The binder, a nanobody, covered a patch of a bacterial GFA family protein made up of strands, a short helical stretch and neighbouring loops. Glutamates were prominent on this surface, alongside a cluster of hydrophobic side chains. All structures here were computed, and each outcome reflects a prediction of the interface rather than a measured affinity.

Target sequence: MILGSCLCGLVKYQSDMLVGPIIFCHCSFCRKSSSSSFSSNSIVDKDTFKVVEGEEYIQTYESSPGKVRHFCSNCHTQLFHSKEGVDKITLKLGTVDTITQDISGLEKFHINCESDRVLTQYENLPKYELGKK

Starting nanobody sequence: QVQLVESGGGLVQAGGSLRLSCAASGYISRFNAIGWFRQAPGKEREGVAAMYVFTGTTLYADSVKGRFTISRDKGKNTVYLQMDSLKPEDTATYYCAAARSTKGFEGYEQWGQGTQVTVSS

A model of the two together, with the target as the first chain:
């Protein structure tokens, strides 16, 4: 079971499970649409994905032919993107509230690193439980 | 830019049926919603039927519930309005419209040219 929502809570979705790898995409469309150094994504089957609240608050943007990003019109959170003719949905993993699936076995990798080589080295930086003092 | 083109209008007897088509020049999935509106002479344009493109959820004006059905072809950029049990009051120019963000019948931003439907008694 996957449950997710936008920042303001107006849009809520559910799905069954992640069926693809966890992908960190560095392309300019992903960076700009998420306002981040990369987007964090995975795949669900379209047949299992359901918007359970707030479909009227979804705003769409076609970022390239047939590729559509779905945002909350109130808080502007990107929830997922879809592609014409593809039976899969790409979830923006930052919007996931609950996931009961064991994801430890899923493949994880970065793509499109040519677009942002400066930011691909995050894994070896200091980590603080709270803000840096 | 996506263009919307309506077709299938015409003259029909009361109680008859028509099927309107709205062909898009690009992917209708770029819109959150697509819908049908109508305008009779001397009246304001009103919403008739709409569909949230991704979920398939539909909504209808009360005056057409049970008589009109909005649908789309999967894999084609065409939306339909099946109009059954037509009444003279349904006589109007029918427009296809689309919105990237909408609530009910508000917020539609892309419009077709319209197709005439005339229902005679």
């Amino acid at each position: 079971m996957i449950l997710g929502s936008c920042l303001c809570g107006l849009v809520k979705y559910q799905s069954d499970m992640l069926v693809g790898p966890i992908i960190f995409c560095h392309c300019s469309f992903c960076r700009k649409s998420s306002s981040s150094s990369f987007s964090s994504n995975s795949i669900v089957d379209k047949d299992t994905f359901k918007v359970v609240e707030g479909e009227e608050y979804i705003q769409t943007y076609e970022s390239s032919p047939g590729k559509v990003r779905h945002f909350c019109s109130n808080c502007h959170t990107q929830l997922f993107h879809s592609k014409e003719g593809v039976d899969k949905i790409t979830l923006k993993l930052g919007t996931v509230d609950t996931i009961t699936q064991d994801i430890s076995g899923l493949e994880k990798f970065h793509i499109n690193c040519e677009s942002d080589r400066v930011l691909t080295q995050y894994e070896n930086l200091p980590k603080y439980e709270l803000g840096k003092k | 830019q996506v263009q919307l083109v309506e077709s299938g209008g015409g003259l029909v007897q009361a109680g008859g049926s028509l099927r309107l088509s709205c062909a898009a020049s690009g992917y209708i999935s770029r819109f959150n919603a697509i819908g049908w509106f109508r305008q009779a002479p001397g009246k304001e344009r009103e919403g008739v039927a709409a569909m949230y493109v991704f979920t398939g959820t539909t909504l209808y004006a009360d005056s057409v519930k049970g008589r009109f059905t909005i649908s789309r072809d999967k894999g084609k950029n065409t939306v339909y309005l099946q109009m059954d049990s037509l009444k003279p009051e349904d006589t109007a120019t029918y427009y296809c419209a689309a919105a990237r963000s909408t609530k009910g019948f508000e917020g539609y931003e892309q419009w077709g040219q319209g197709t005439q439907v005339t229902v005679s008694s």

Residues are numbered sequentially along each chain, not by an antibody scheme. Of the binder's three binding loops, CDR1 initially met the target from Ile58 to Glu62 and at the loops carrying Pro65 and Glu84. CDR2 lay against target Glu55 and the hydrophobic cluster, and CDR3 ran past target Gln59 and Thr60. Each design was made from the running best and compared with it, beginning with the starting sequence.

## Design 1: position 27

On a first pass, phenylalanine in place of binder Tyr27 seemed neutral for predicted binding. Either ring at this CDR1 position rested against target Pro65, Gly66 and Glu84, which suggested that the tyrosine hydroxyl added little. The starting sequence remained the running best.

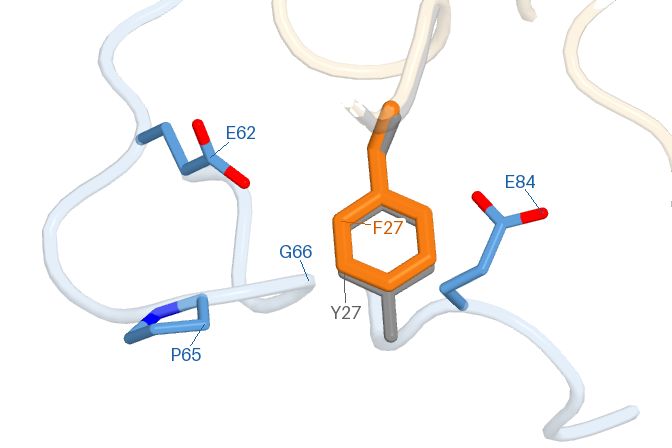
Phenylalanine in place of Tyr27 near target Pro65, Gly66 and Glu84, with the old side chain gray, the new one orange and target residues blue. In every panel, a dashed line is a polar contact in that particular model; the text goes by what most predictions agree on, which may be fewer bonds.

## Design 2: position 55

For methionine in place of binder Thr55, in CDR2, the model expected binding to rise. Threonine had contacted target Val51 and hydrogen-bonded to Glu55. Methionine kept both neighbours, bonding to Glu55 through its backbone, and also reached target Lys50, while binder Thr57 stopped packing against Glu55. The longer nonpolar side chain plausibly covered more of the strand bearing Lys50 and Val51. This design became the running best.

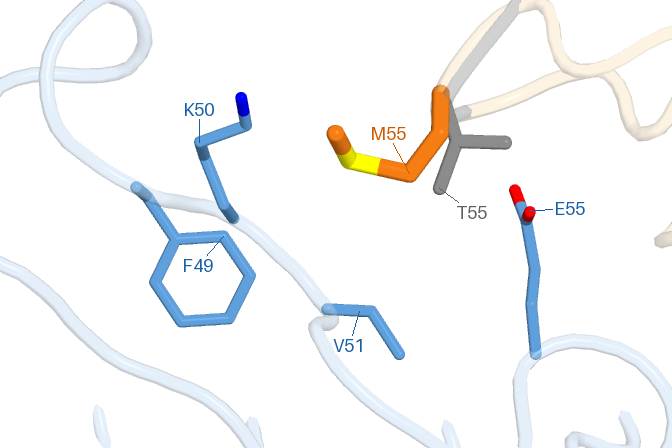
Methionine in place of Thr55, with target Phe49, Lys50, Val51 and Glu55.

## Design 3: position 32

With serine in place of binder Asn32, in CDR1, predicted binding held steady. Asparagine had lain against target Ile58 and hydrogen-bonded to its backbone. Serine gave up those contacts but made a hydrogen bond from its own backbone to target Thr60, so a small polar residue apparently sufficed. The change was not carried forward.

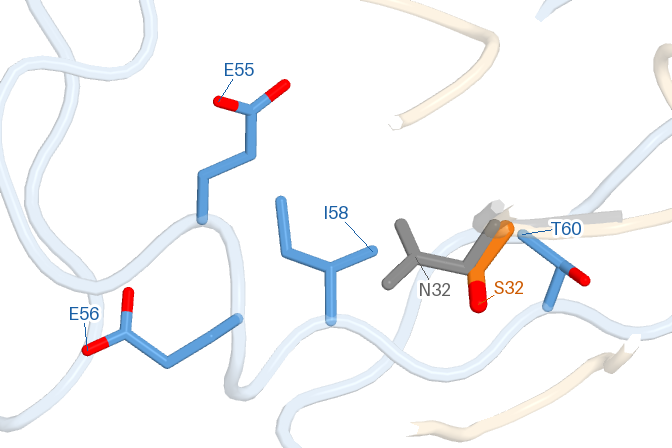
Serine in place of Asn32, with target Glu55, Glu56, Ile58 and Thr60.

## Design 4: position 100

Predicted binding went down with alanine in place of binder Arg100, in CDR3. Both residues formed the same backbone-to-backbone hydrogen bond with target Thr60, so the contacts did not explain the loss. The larger side chain may have helped support the loop. Arginine stayed in the running best.

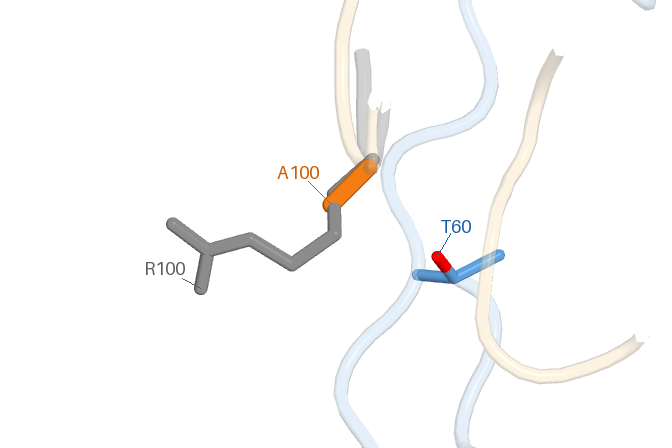
Alanine in place of Arg100, beside target Thr60.

## Design 5: position 32

Glutamate in place of binder Asn32 was predicted to cause a large impairment. The complex could no longer be modelled with confidence, so nothing could be said about what replaced the asparagine's contacts with target Ile58. A longer, negative side chain may have been a poor match for a site near target Glu55 and Glu56. The change was discarded.

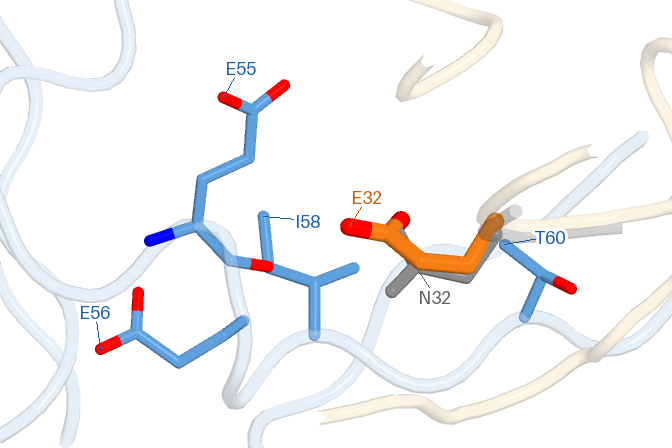
Glutamate in place of Asn32, with target Glu55, Glu56, Ile58 and Thr60.

## Design 6: positions 52 and 55

Asparagine in place of binder Tyr52, together with alanine in place of Met55, seemed to hurt predicted binding severely. In the running best, the tyrosine lay against target Glu55 and Glu56, and the methionine against Lys50, Val51 and Glu55. No reliable binding arrangement emerged for the new design. Shrinking both CDR2 side chains probably removed much of that packing, although their separate effects were unknown. Neither change was kept.

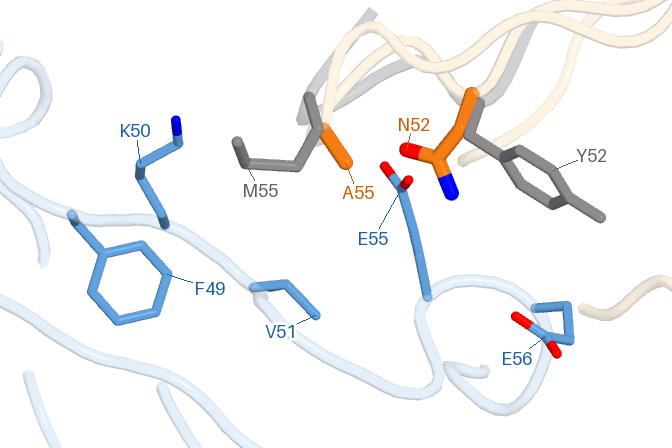
Asparagine in place of Tyr52 and alanine in place of Met55, overlaid on the earlier design's pose, with target Lys50, Val51, Glu55 and Glu56.

## Design 7: position 102

For alanine in place of binder Thr102, the model expected stronger binding. This CDR3 position only grazed target Glu56, before and after the change, but the adjacent binder Lys103 now packed against that glutamate. The benefit may therefore have been indirect, with a smaller residue letting the loop bring its lysine up to the acidic surface. This design became the running best.

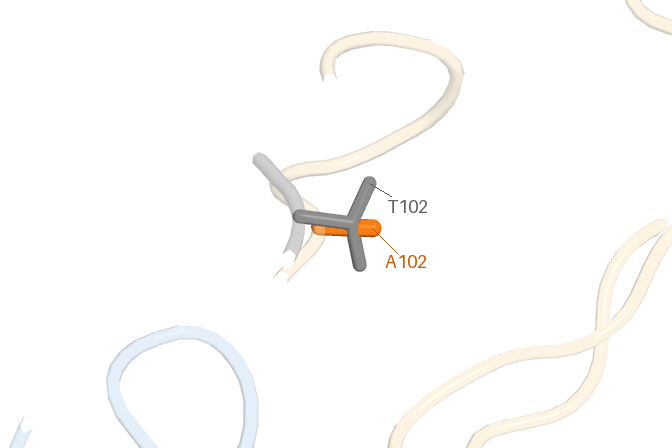
Alanine in place of Thr102, with no target residue close enough to be drawn.

## Design 8: positions 100 and 102

With valine in place of binder Arg100 and glycine in place of Ala102, predicted binding improved. Position 100 kept its backbone bond to target Thr60, and position 102 remained at the fringe of Glu56. Elsewhere, the backbone bond from binder Met55 to target Glu55, absent from the preceding model, returned, and binder Asn32 no longer packed against Ile58.

A branched valine and a flexible glycine may have let CDR3 settle differently, but neither change could be credited alone. Both joined Met55 in the running best.

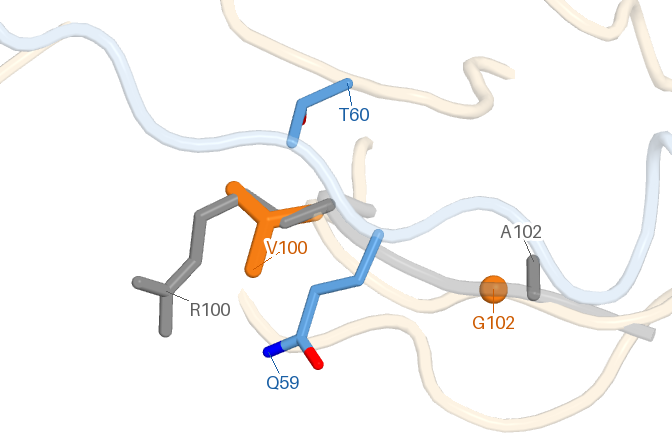
Valine in place of Arg100 and glycine in place of Ala102, with target Gln59 and Thr60.

## Design 9: positions 30 and 102

Predicted binding went down sharply with asparagine in place of binder Arg30 and glutamate in place of Gly102. The CDR1 arginine had lain against target Glu62, formed a salt bridge with it, and bonded through its backbone to Thr60. The new design could not be placed confidently. It had lost a positive charge beside Glu62 and gained a negative one near target Glu56, and either could have been responsible. Both changes were dropped.

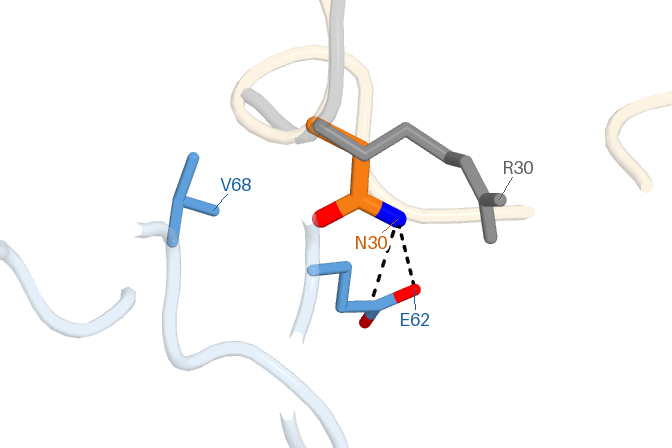
Asparagine in place of Arg30, with target Glu62 and Val68.

## Design 10: position 31

Tyrosine in place of binder Phe31 brought a large predicted impairment. Both rings had only marginal contact with target Thr60, which left the result unexplained by the interface. One possibility was that phenylalanine supported CDR1 in surroundings that did not accommodate a polar group. The running best was unchanged.

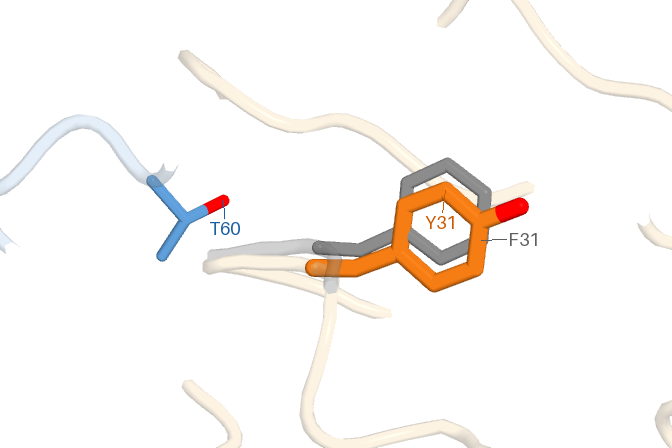
Tyrosine in place of Phe31, beside target Thr60.

## Design 11: positions 32 and 56

Valine in place of binder Asn32, combined with asparagine in place of binder Gly56, seemed to damage predicted binding heavily. Asn32 had hydrogen-bonded to the backbone of target Ile58 and, through its own backbone, to Thr60, whereas Gly56 in CDR2 scarcely reached target Glu55. The modelled placement became unreliable. Valine cannot form side-chain hydrogen bonds, and replacing a glycine can strain a turn, but the design did not distinguish these possibilities. Neither change was retained.

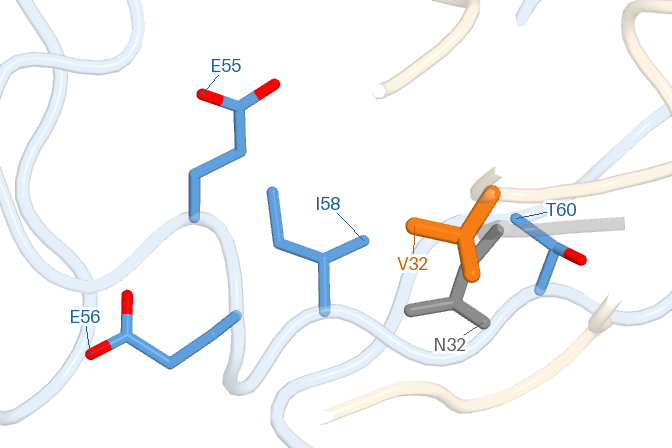
Valine in place of Asn32, with target Glu55, Glu56, Ile58 and Thr60.

## Design 12: position 52

For lysine in place of binder Tyr52, the model expected binding to fall steeply. Lysine still lay against target Glu55 and Glu56 but formed no salt bridge with either. Binder Met55 meanwhile lost its contact with target Val51 and its backbone bond to Glu55. The aromatic ring may have held CDR2 in position in a way that a flexible chain could not, even one of complementary charge. Tyrosine was retained.

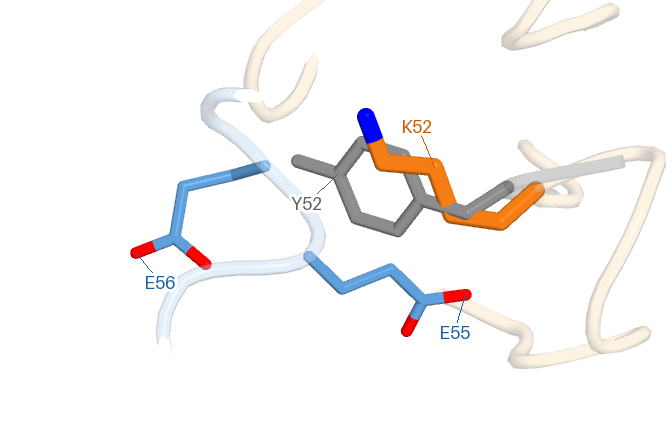
Lysine in place of Tyr52, with target Glu55 and Glu56.

## Design 13: position 100

With glycine in place of binder Val100, predicted binding deteriorated. The backbone bond to target Thr60 persisted, so the contacts again offered no explanation. Together with the earlier alanine result, this suggested that CDR3 benefited from a side chain of some bulk here, perhaps to steady the bonding segment. Valine stayed in the running best.

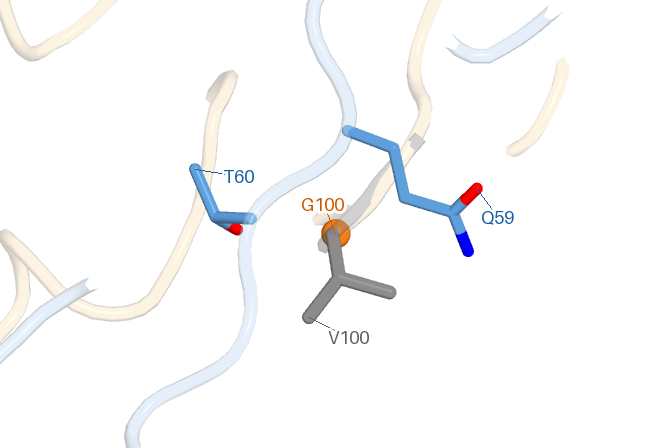
Glycine in place of Val100, with target Gln59 and Thr60.

## Design 14: positions 54 and 100

Predicted binding went down with valine in place of binder Phe54 and leucine in place of Val100. The CDR2 phenylalanine had nestled among target Lys46, Phe49, His70, Phe80 and Ile89, of which valine reached only Phe80. Leucine preserved the backbone bond to target Thr60. In CDR1, binder Tyr27 lost contact with target Pro65, and Asn32 lost its bond to Thr60.

Poorer filling of the hydrophobic cluster was a plausible cause, although a contribution from leucine could not be excluded. The pair was not carried forward.

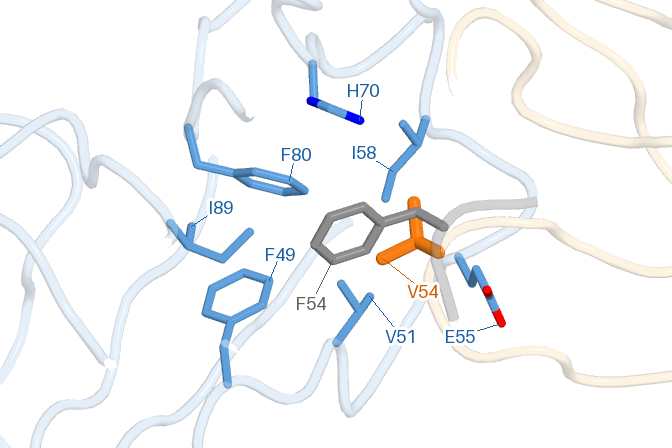
Valine in place of Phe54, with target Phe49, His70, Phe80 and Ile89 among the surrounding residues.

## Design 15: positions 29 and 57

Arginine in place of binder Ser29, with alanine in place of binder Thr57, was predicted to impair binding greatly. Ser29 in CDR1 had hydrogen-bonded to target Glu84, and Thr57 in CDR2 to target Glu55. The model found no dependable arrangement without them. Losing both hydroxyl groups, or crowding position 29, may have outweighed any attraction between arginine and Glu84; the two changes could not be separated. The running best stood.

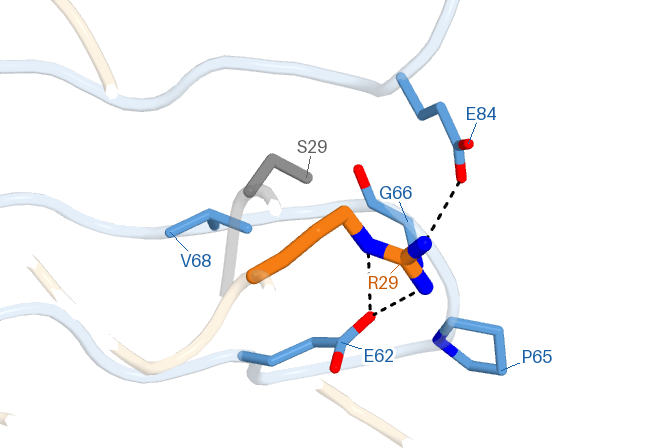
Arginine in place of Ser29, with target Glu62, Pro65, Gly66, Val68 and Glu84.

## Design 16: position 31

Glutamate in place of binder Phe31 seemed to weaken predicted binding. Like phenylalanine, it merely brushed target Thr60, so no direct contact accounted for the decline. The result was consistent with a supporting role for a nonpolar residue here, although glutamate cost less than tyrosine had. The change was discarded.

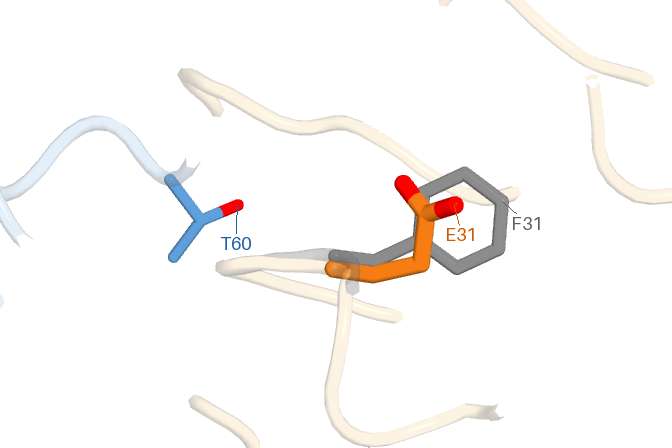
Glutamate in place of Phe31, beside target Thr60.

## Design 17: position 29

For isoleucine in place of binder Ser29, the model expected binding to fall. Isoleucine packed against target Val68 and Glu84 but lacked serine's hydrogen bond to the glutamate. The added nonpolar contact apparently did not compensate for that bond, and serine was kept.

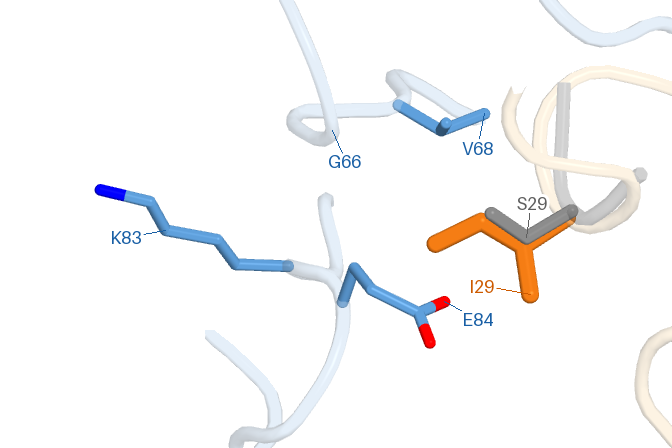
Isoleucine in place of Ser29, with target Gly66, Val68, Lys83 and Glu84.

## Design 18: position 32

With arginine in place of binder Asn32, predicted binding deteriorated greatly. Arginine kept the hydrogen bonds to target Ile58 and Thr60 and added packing against Ile58, while binder Phe54 gained contact with target Ser82. However, binder Met55 lost its backbone bond to target Glu55, and binder Lys103 lost a hydrogen bond to target Tyr57. The long side chain may have displaced the neighbouring loops, in keeping with serine being tolerated here and glutamate not. The change was not adopted.

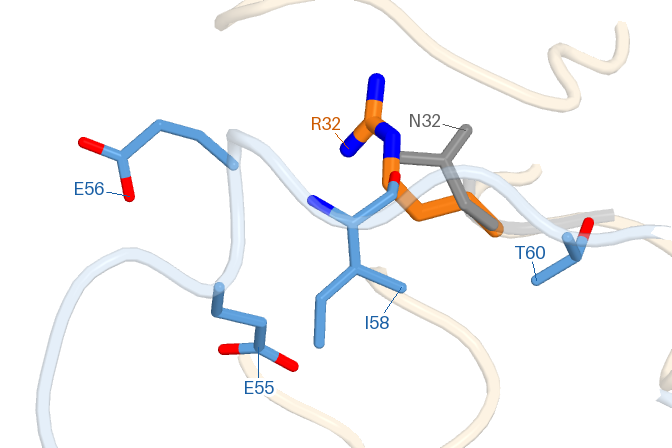
Arginine in place of Asn32, with target Glu55, Glu56, Ile58 and Thr60.

## The best design and the target's preferences

Design 8 was the best overall, carrying methionine in place of Thr55, valine in place of Arg100 and glycine in place of Thr102. It was predicted to bind far better than the starting nanobody, and its interface was modelled with moderate confidence.

Final nanobody sequence: QVQLVESGGGLVQAGGSLRLSCAASGYISRFNAIGWFRQAPGKEREGVAAMYVFMGTTLYADSVKGRFTISRDKGKNTVYLQMDSLKPEDTATYYCAAAVSGKGFEGYEQWGQGTQVTVSS

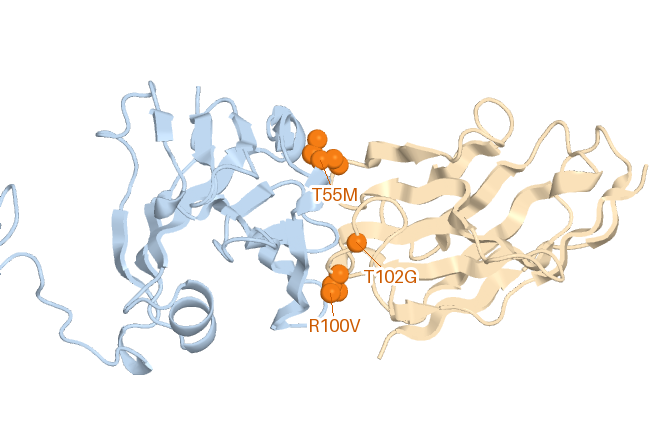
The whole final complex, with the target pale blue, the binder pale orange and the side chains that differ from the start shown as orange spheres.

In CDR2, the predictions favored substantial packing side chains: methionine at 55 across target Lys50, Val51 and Glu55, and tyrosine at 52 against Glu55 and Glu56. Phe54 in the hydrophobic cluster and Thr57 bonded to Glu55 also appeared worth keeping, although each was replaced only alongside another change.

In CDR1, they favored serine at 29 for target Glu84, a compact polar residue at 32 beside Ile58 and Thr60, and phenylalanine at 31 despite its minimal contact. Either tyrosine or phenylalanine served at 27. Arg30 supplied a salt bridge to target Glu62, though its value was not tested alone. In CDR3, the favored combination was valine at 100, whose backbone bonded to target Thr60, and a very small residue at 102, with Lys103 reaching target Glu56 and Tyr57.

The predictions argued against alanine or glycine at 100, long charged side chains at 32, polar replacements at 31 and bulky ones at 29. They also argued against adding charge simply to match this acidic surface: every design that introduced a lysine, arginine or glutamate was predicted to bind less well, and the gains came from uncharged replacements.